Researcher: The target is a DUF2249 domain-containing protein from an Ignavibacteriota bacterium.

Target sequence: MAINKITFDHRLNQGDYEAEKIFNTYKKINEGDEIALLTKSDPKKLYYKLFSKTRGSFHWVPLKEGPNEWKVIIEKSLTI

Starting antibody Fv, with heavy (HC) and light (LC) chains each numbered sequentially: VH: EVQLVESGGGLVQPGGSLRLSCAASGFTISRYRMTWVRQAPGKGLEWVSVIFVSGSTNYADSVKGRFTISRHNSKNTLFLQMNSLRAEDTAVYYCARLIYGRGMDVWGQGTTVTVSS VL: DIQMTQSPSSLSASVGDRVTITCRASQSIDIFLNWYQQKPGKAPKLLIFAASYLHTGAPSRFSGSGSGTDFTLTISSLQPEDFATYYCQQDLSPPPWTFGQGTKLEIK

The predicted pose of the binder on its target:
Amino acid sequence: MAINKITFDHRLNQGDYEAEKIFNTYKKINEGDEIALLTKSDPKKLYYKLFSKTRGSFHWVPLKEGPNEWKVIIEKSLTI
Amino acid sequence: EVQLVESGGGLVQPGGSLRLSCAASGFTISRYRMTWVRQAPGKGLEWVSVIFVSGSTNYADSVKGRFTISRHNSKNTLFLQMNSLRAEDTAVYYCARLIYGRGMDVWGQGTTVTVSS
Amino acid sequence: DIQMTQSPSSLSASVGDRVTITCRASQSIDIFLNWYQQKPGKAPKLLIFAASYLHTGAPSRFSGSGSGTDFTLTISSLQPEDFATYYCQQDLSPPPWTFGQGTKLEIK
């Protein structure tokens, strides 16, 4: 079974437009699917936006934590 | 459901060593930052060390070079190896799960380390 | 290192009072400030994260505010179970992540 993995490279983009794209993608993916997020700086503001919109139903796995590159896996909740 | 349980504290002489364990249940520790925080008798809380999801580690200056944080992922257990212990290391040691952007949301009940002659 | 200074160090109050505790950072920490409650002999419990977000299960009478260097924890109507020590803690990356010295809230 292939895990669906979608990558957002925010290192090249700025502003709130990316947050809306990430949230819209999150709504469409299945439980267990992943979104990979790449940013130049700490993506805490995006985290809080997603938290408020999803009631924290995601798992946030920070694979790389700066200083100049962040990589985070956003996994849709795996509930049984 | 989510639980952390520390063990391994005790009485030890200055210069001695001790290894603390923190058994986790209800979640997978390798997917979270895990931390140690200590509290000396009658004093406040002091962050000691973190192990990140990547496996990289960081330490408070007061323990750098003497303490080593590690984890055994298949045992779902966090460790703190404490060497060259000093009287000022006397404290209750808590392990805690650190959620990105949300602080330390799950704590163990603590294990006591006493460094005394 | 970022120093966190709490005020007051101790406070006496009565059930039903509105209580305010402050925390000051030695440099800007944006909103990356958490509040914990600790009762004697017990582990701390998370109350507030990111300056103003109430942690799941924390009573709604607790609220937090602030950004930059100055932060406030407010208890709108003090209850008997709220007598405890309160700690602020900054979690601005990278570590070290520092706590305030604590504020002990006692029954008057």
């Amino acid at each position: 079974m292939a895990i669906n993995k979608i990558t957002f490279d925010h290192r090249l983009n700025q502003g709130d437009y990316e947050a809306e794209k990430i949230f819209n993608t999150y709504k469409k993916i299945n439980e267990g699917d992943e979104i990979a997020l790449l940013t130049k700086s700490d993506p805490k503001k995006l985290y809080y936006k997603l938290f408020s919109k999803t009631r924290g139903s995601f798992h946030w796995v920070p694979l790389k934590e700066g200083p100049n590159e962040w990589k985070v896996i956003i996994e849709k909740s795996l509930t049984i | 459901e989510v639980q952390l349980v520390e063990s391994g504290g005790g009485l030890v002489q200055p210069g001695g060593s001790l290894r603390l364990s923190c058994a986790a249940s209800g979640f997978t520790i390798s997917r979270y930052r895990m931390t140690w925080v200590r509290q000396a008798p009658g004093k406040g809380l002091e962050w000691v060390s973190v192990i990140f999801v990547s496996g990289s580690t960081n330490y408070a200056d007061s323990v750098k070079g003497r303490f080593t944080i590690s984890r055994h992922n298949s045992k779902n257990t966090l460790f703190l190896q404490m060497n060259s212990l000093r009287a000022e290391d006397t404290a209750v040691y808590y392990c805690a799960r650190l959620i990105y952007g949300r602080g330390m949301d799950v704590w163990g009940q603590g294990t006591t380390v006493t460094v005394s002659s | 290192d970022i120093q966190m200074t709490q005020s007051p160090s101790s406070l006496s109050a009565s059930v039903g009072d509105r209580v305010t505790i402050t925390c000051r950072a030695s440099q800007s920490i944006d909103i990356f400030l958490n509040w914990y409650q600790q009762k004697p002999g017990k582990a701390p419990k998370l109350l507030i994260f990111a300056a103003s977000y109430l942690h799941t299960g924390a009573p709604s009478r607790f609220s937090g505010s602030g950004s930059g260097t100055d932060f406030t924890l407010t208890i709108s109507s003090l209850q008997p179970e709220d007598f405890a020590t309160y700690y602020c803690q900054q979690d601005l990356s990278p570590p070290p992540w520092t706590f305030g010295q604590g504020t002990k809230l006692e029954i008057k």

Modeller: All structures and outcomes here are computed predictions, not measurements.

Researcher: Is binding impaired by HC Y100L/LC S93R?

Modeller: Yes, it is predicted to be impaired. HC Tyr100 hydrogen-bonds to the target's Asp42 and Lys44 backbone and lies against Tyr47 and Trp60, while LC Ser93 only grazes the target. The mutant cannot be placed reliably. Losing the tyrosine is the likelier cause, though the mutations come together.

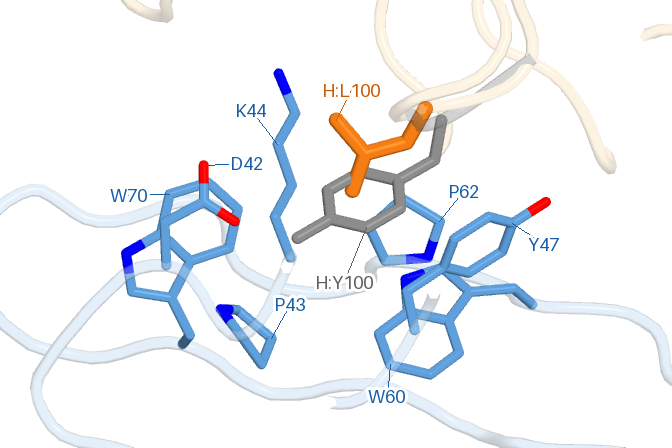
HC Y100L overlaid on the earlier pose near target Asp42, Lys44 and Tyr47, with the old side chain gray, the new orange and the target blue. Here and below, any dashes link polar atoms that lie close in one sampled model; some don't hold up in repeat predictions, and the text doesn't count them.

Researcher: Will the target be bound less tightly after LC F32Q?

Modeller: No, far more tightly in the prediction, so this becomes the working design. LC Phe32 rests against target Lys44, whereas glutamine only brushes Lys44 and Tyr48. HC Val53 gains target Leu63, while HC Gly101 and Arg102 each lose a contact. A polar group may suit the lysine's surroundings, but the contacts don't explain so large a gain.

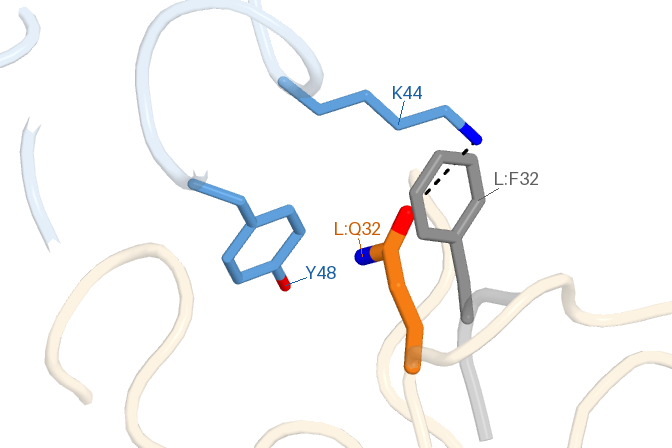
LC F32Q beside target Lys44 and Tyr48.

Researcher: Would HC R102W/LC S93V be considered affinity-maturing?

Modeller: No, it erodes predicted affinity. Like the arginine, HC Trp102 leans on target Phe51, and it adds a hydrogen bond to Tyr47. LC Val93 settles against target Trp70. These apparent gains leave the decline unexplained.

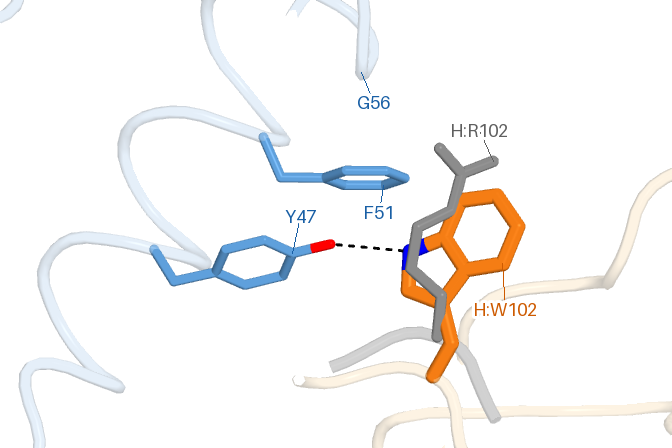
HC R102W with target Tyr47 and Phe51.

Researcher: In which direction does HC R31Y/Y100D push binding?

Modeller: Downward, as modelled, and the pose shifts. HC Tyr31 touches target Val61 and Leu63 but forfeits arginine's salt bridge to Glu75. HC Asp100 pairs with target Lys44, yet gives up the ring contacts and sits near the like-charged Asp42. Either mutation could be responsible.

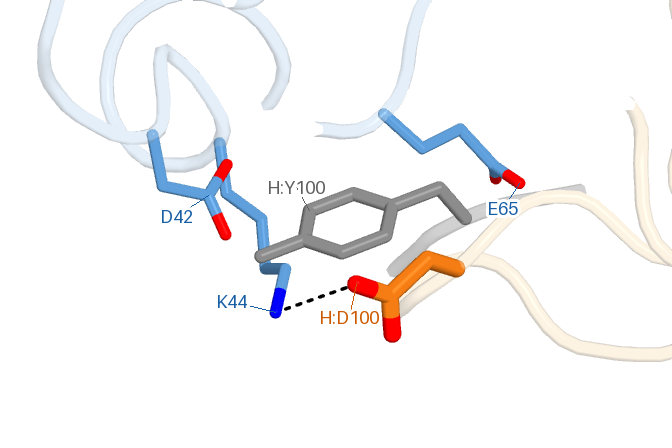
HC Y100D near target Asp42, Lys44 and Glu65, with the old binder overlaid on the new pose.

Researcher: True or false: the HC V53P/Y100I mutant binds less tightly than the working design.

Modeller: True, it is predicted to bind far less tightly, with no dependable pose. Isoleucine lacks HC Tyr100's ring and hydroxyl. Proline may also distort the loop where HC Val53 meets target Pro62 and Leu63.

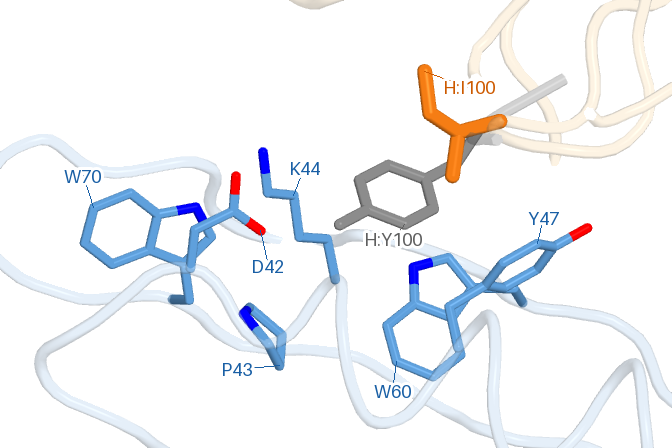
HC Y100I among target Asp42, Lys44, Tyr47 and Trp60.

Researcher: Statement: HC Y100L/LC Y53D would impair recognition of the target. True?

Modeller: True, predicted recognition suffers badly, and the placement is again uncertain. Besides removing HC Tyr100, this swaps the LC Tyr53 ring, which lies on target Phe51, for a charge that probably suits an aromatic surface poorly.

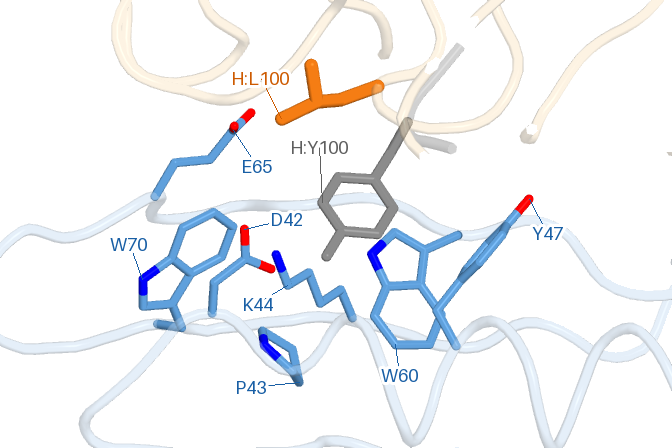
HC Y100L overlaid on the earlier pose near target Asp42, Lys44, Tyr47 and Trp60.

Researcher: Is binding impaired by HC R102Q?

Modeller: Not at all; predicted binding is enhanced, and the working design takes this mutation. HC position 102, in CDR-H3, trades contact with target Phe51 for a hydrogen bond to Tyr47, and the HC Gly101 backbone regains its bond to target Tyr48. The tryptophan mutant forms both bonds too, so glutamine's smaller size may also matter.

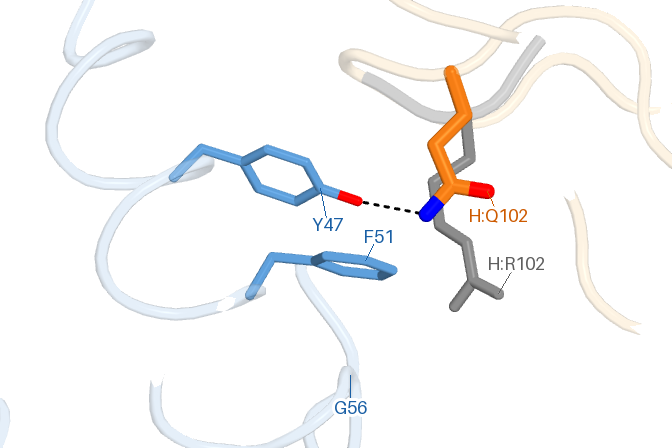
HC R102Q with target Tyr47 and Phe51.

Researcher: Will the target be bound less tightly after HC S54G?

Modeller: No, about equally tightly in the model, so serine stays. In CDR-H2, HC Ser54 just skims target Leu63, and glycine skims Pro62 and Leu63. The hydroxyl seems to contribute little.

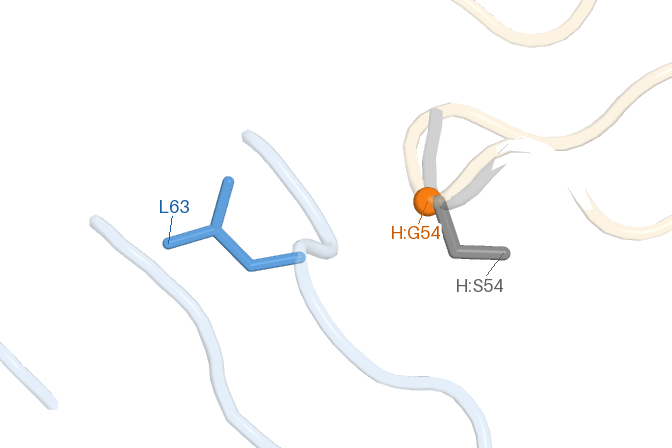
HC S54G beside target Leu63.

Researcher: Would HC F52R/G101I count as affinity-maturing?

Modeller: No, predicted affinity falls. HC Arg52 keeps phenylalanine's contact with target Glu65 and adds a salt bridge. HC Ile101 presses against target Lys44, Tyr47 and Tyr48, but the backbone bond to Tyr48 disappears, as does HC Tyr100's packing on Lys44. Those losses may outweigh the gains.

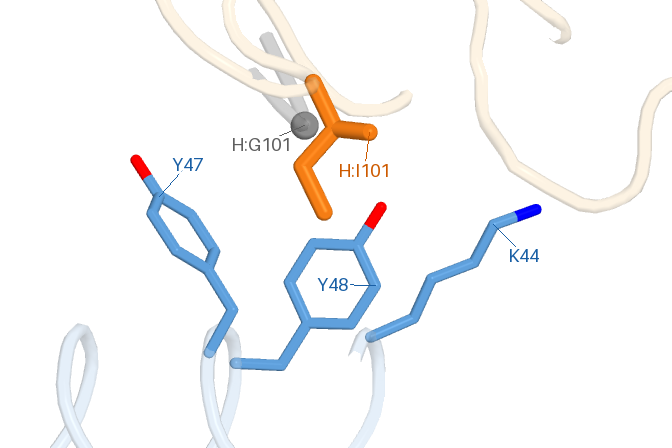
HC G101I with target Lys44, Tyr47 and Tyr48.

Researcher: Which way does HC S54D/LC L92Y push binding?

Modeller: Upward in the prediction, and both mutations join the working design. HC Asp54 lightly touches target Leu63 and now Lys64, whose positive charge may favor it. LC position 92 has no stable target contact before or after. HC Tyr100 also reaches target Pro62. Neither mutation can be credited alone.

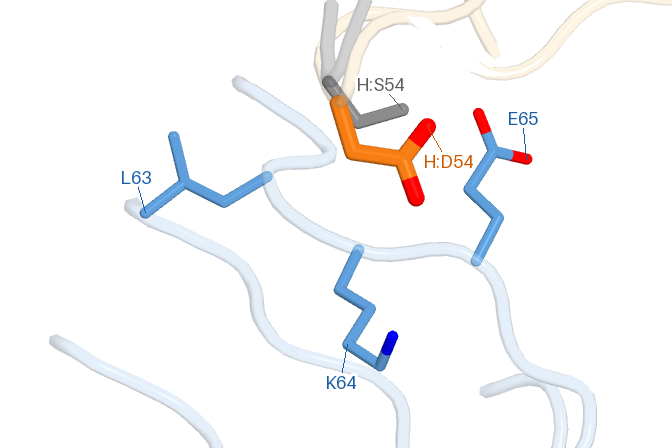
HC S54D near target Leu63, Lys64 and Glu65.

Researcher: True or false: the HC D54K mutant binds less tightly than the working design.

Modeller: True, modelled binding is much weaker. Lysine packs against target Leu63, but neighbouring HC Val53 loses that contact, and HC Arg31 loses target Val61. Repulsion from target Lys64 is a plausible cause, since neutral and acidic residues are both tolerated here.

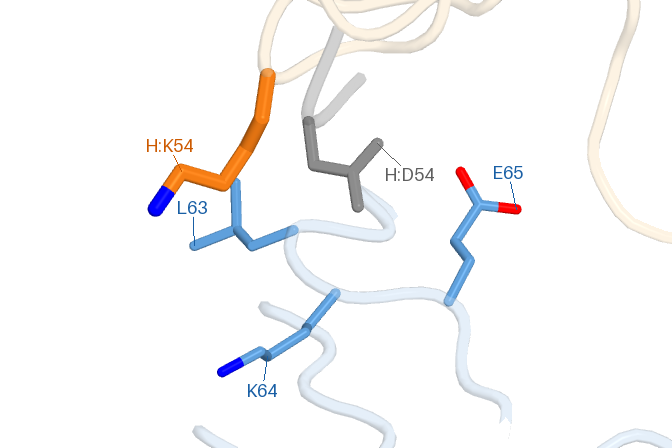
HC D54K near target Leu63, Lys64 and Glu65.

Researcher: Statement: HC T28D/LC I31S would impair recognition. True?

Modeller: Not true; predicted recognition stays steady, and neither is kept. HC position 28 makes no lasting target contact either way. LC Ser31 gives up isoleucine's contact with target Tyr48, which therefore looks dispensable, unless the other mutation compensates.

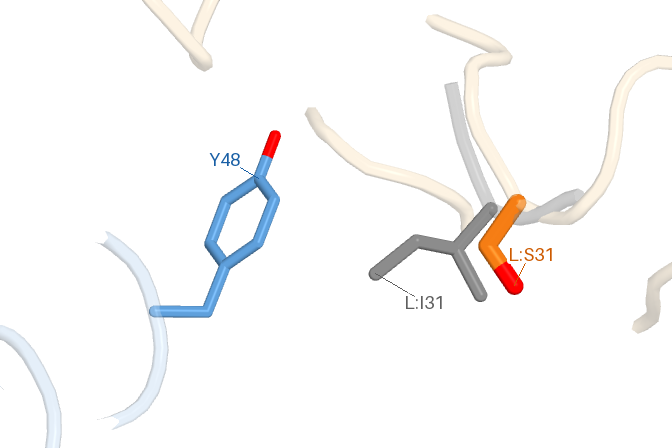
LC I31S beside target Tyr48.

Researcher: Is binding impaired by HC Y100F?

Modeller: Yes, severely, according to the prediction. Phenylalanine keeps the packing against target Lys44, Tyr47, Trp60 and Pro62, but the hydrogen bonds to Asp42 and the Lys44 backbone vanish. HC Gly101's bond to target Tyr48 goes too. Only the hydroxyl is removed, so it appears to anchor this loop.

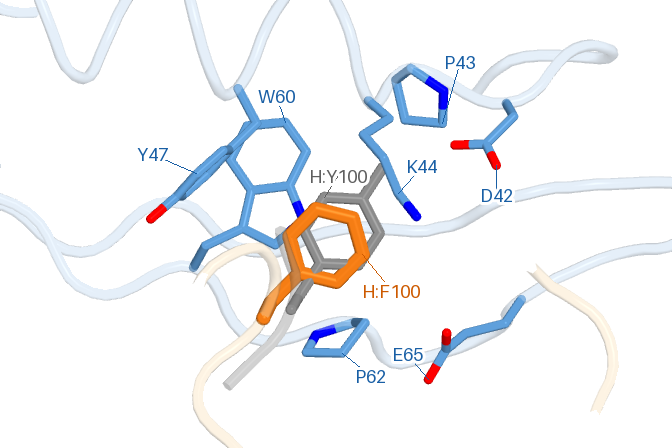
HC Y100F among target Asp42, Lys44, Tyr47, Trp60 and Pro62.

Researcher: Will the target be bound less tightly after LC F49Y?

Modeller: Yes, far less tightly, as computed. LC Phe49, a framework residue, lies against target Phe51, while tyrosine hardly reaches it. LC Tyr53 also loses target Tyr48. An added hydroxyl may fit poorly in this nonpolar contact.

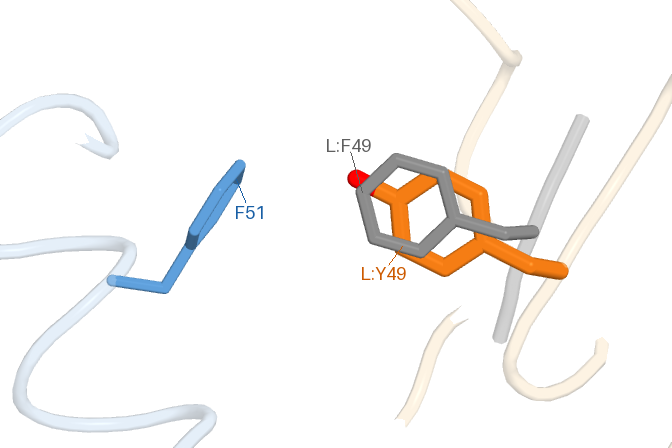
LC F49Y beside target Phe51.

Researcher: Would HC Y100M mature affinity?

Modeller: No, predicted affinity drops sharply, and no trustworthy pose emerges. Methionine is hydrophobic and flexible, but offers neither a flat ring for target Tyr47 and Trp60 nor a hydroxyl for Asp42.

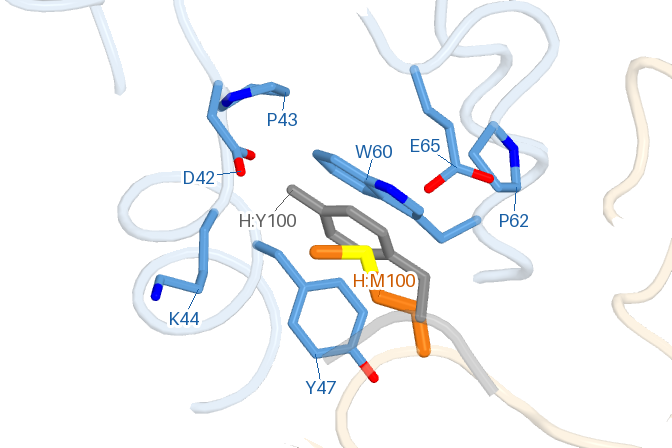
HC Y100M among target Asp42, Lys44, Tyr47 and Trp60.

Researcher: In which direction does LC Q32Y push binding?

Modeller: Nowhere much in the prediction, so glutamine remains. By now LC Gln32 hydrogen-bonds to target Lys44 and Tyr48 and packs against Lys44. Tyrosine keeps only the packing, so those bonds seem optional and a ring is tolerated. Both residues have a polar tip that the original phenylalanine lacks, which may be what counts.

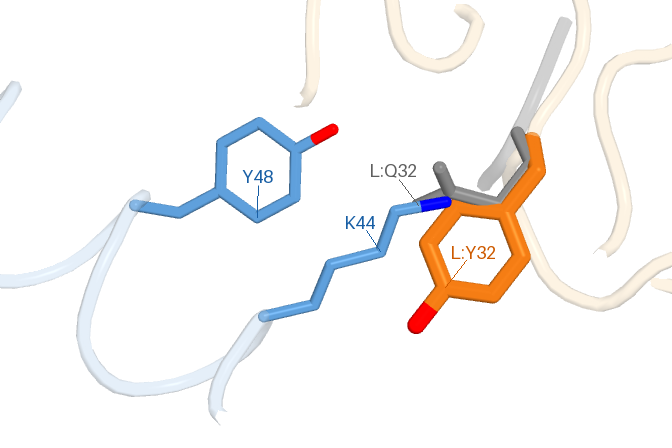
LC Q32Y beside target Lys44 and Tyr48.

Researcher: True or false: the HC F52V mutant binds less tightly than the working design.

Modeller: True, it is expected to bind less tightly. Both residues touch target Glu65, so the contacts offer no clear reason. The broad ring may cover that surface better.

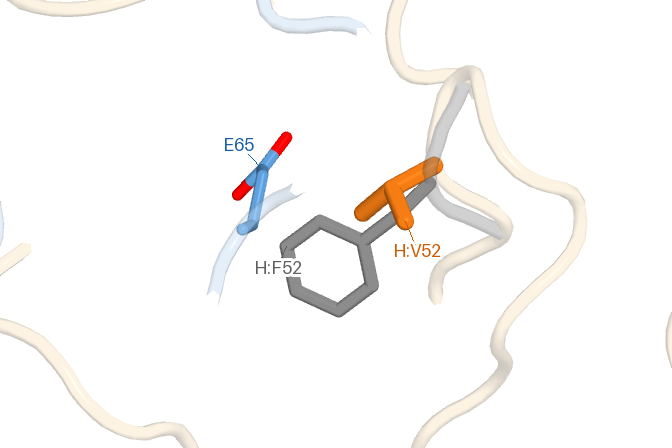
HC F52V beside target Glu65.

Researcher: Statement: HC G101L would impair recognition. True?

Modeller: Not true; modelled recognition holds about steady, and glycine stays. Leucine contacts target Lys44, Tyr47 and Tyr48, but the backbone bond to Tyr48 is lost. HC Tyr100 also loses its packing on target Lys44 and its backbone bond to Tyr47. As with isoleucine, new packing seems to displace existing contacts.

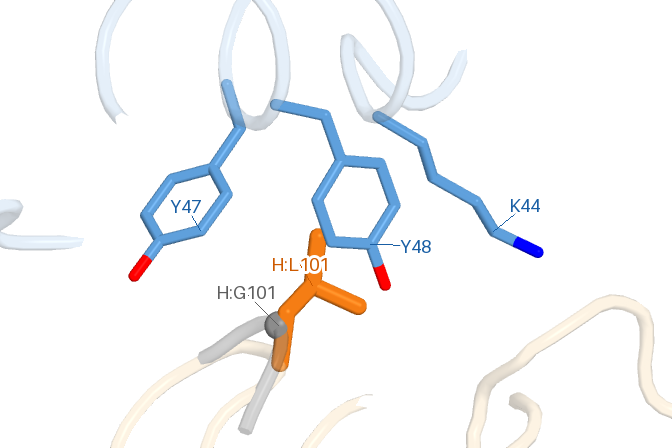
HC G101L with target Lys44, Tyr47 and Tyr48.

Researcher: Which design comes out best overall?

Modeller: The one carrying HC S54D/R102Q and LC F32Q/L92Y. It is predicted to bind far better than the start, with moderate confidence in its interface.

Final sequence: VH: EVQLVESGGGLVQPGGSLRLSCAASGFTISRYRMTWVRQAPGKGLEWVSVIFVDGSTNYADSVKGRFTISRHNSKNTLFLQMNSLRAEDTAVYYCARLIYGQGMDVWGQGTTVTVSS VL: DIQMTQSPSSLSASVGDRVTITCRASQSIDIQLNWYQQKPGKAPKLLIFAASYLHTGAPSRFSGSGSGTDFTLTISSLQPEDFATYYCQQDYSPPPWTFGQGTKLEIK

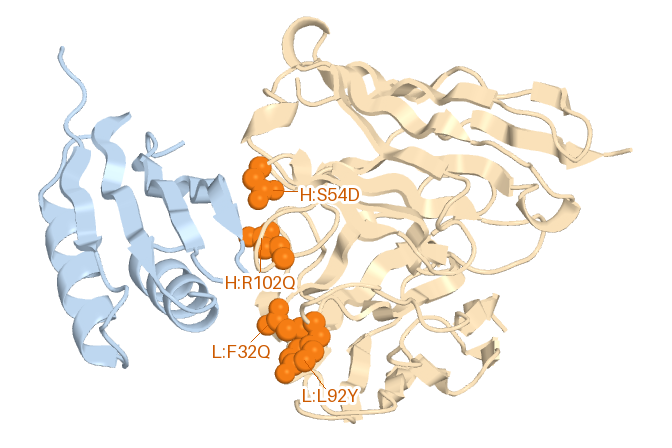
The final complex, with the target pale blue, the binder pale orange and the side chains that differ from the start as orange spheres.

Researcher: What does this target want from a binder?

Modeller: Above all, the predictions favor tyrosine at HC 100, its ring against target Lys44, Tyr47, Trp60 and Pro62 and its hydroxyl within reach of Asp42. Every mutant replacing it fares worse. They also favor glutamine at HC 102 for target Tyr47, glutamine or tyrosine at LC 32 beside target Lys44, and phenylalanine at LC 49 against target Phe51.

Along the target's strand, they favor phenylalanine at HC 52 and a neutral or acidic residue at HC 54. HC Arg31 and Arg33 retain salt bridges to target Glu75 and Glu65, and HC Val53 covers target Pro62 and Leu63, though none of these is changed alone.

The predictions argue against lysine at HC 54, a hydroxyl at LC 49 and shrinking HC 52 to valine. Extra bulk at HC 101 adds contacts with no predicted benefit.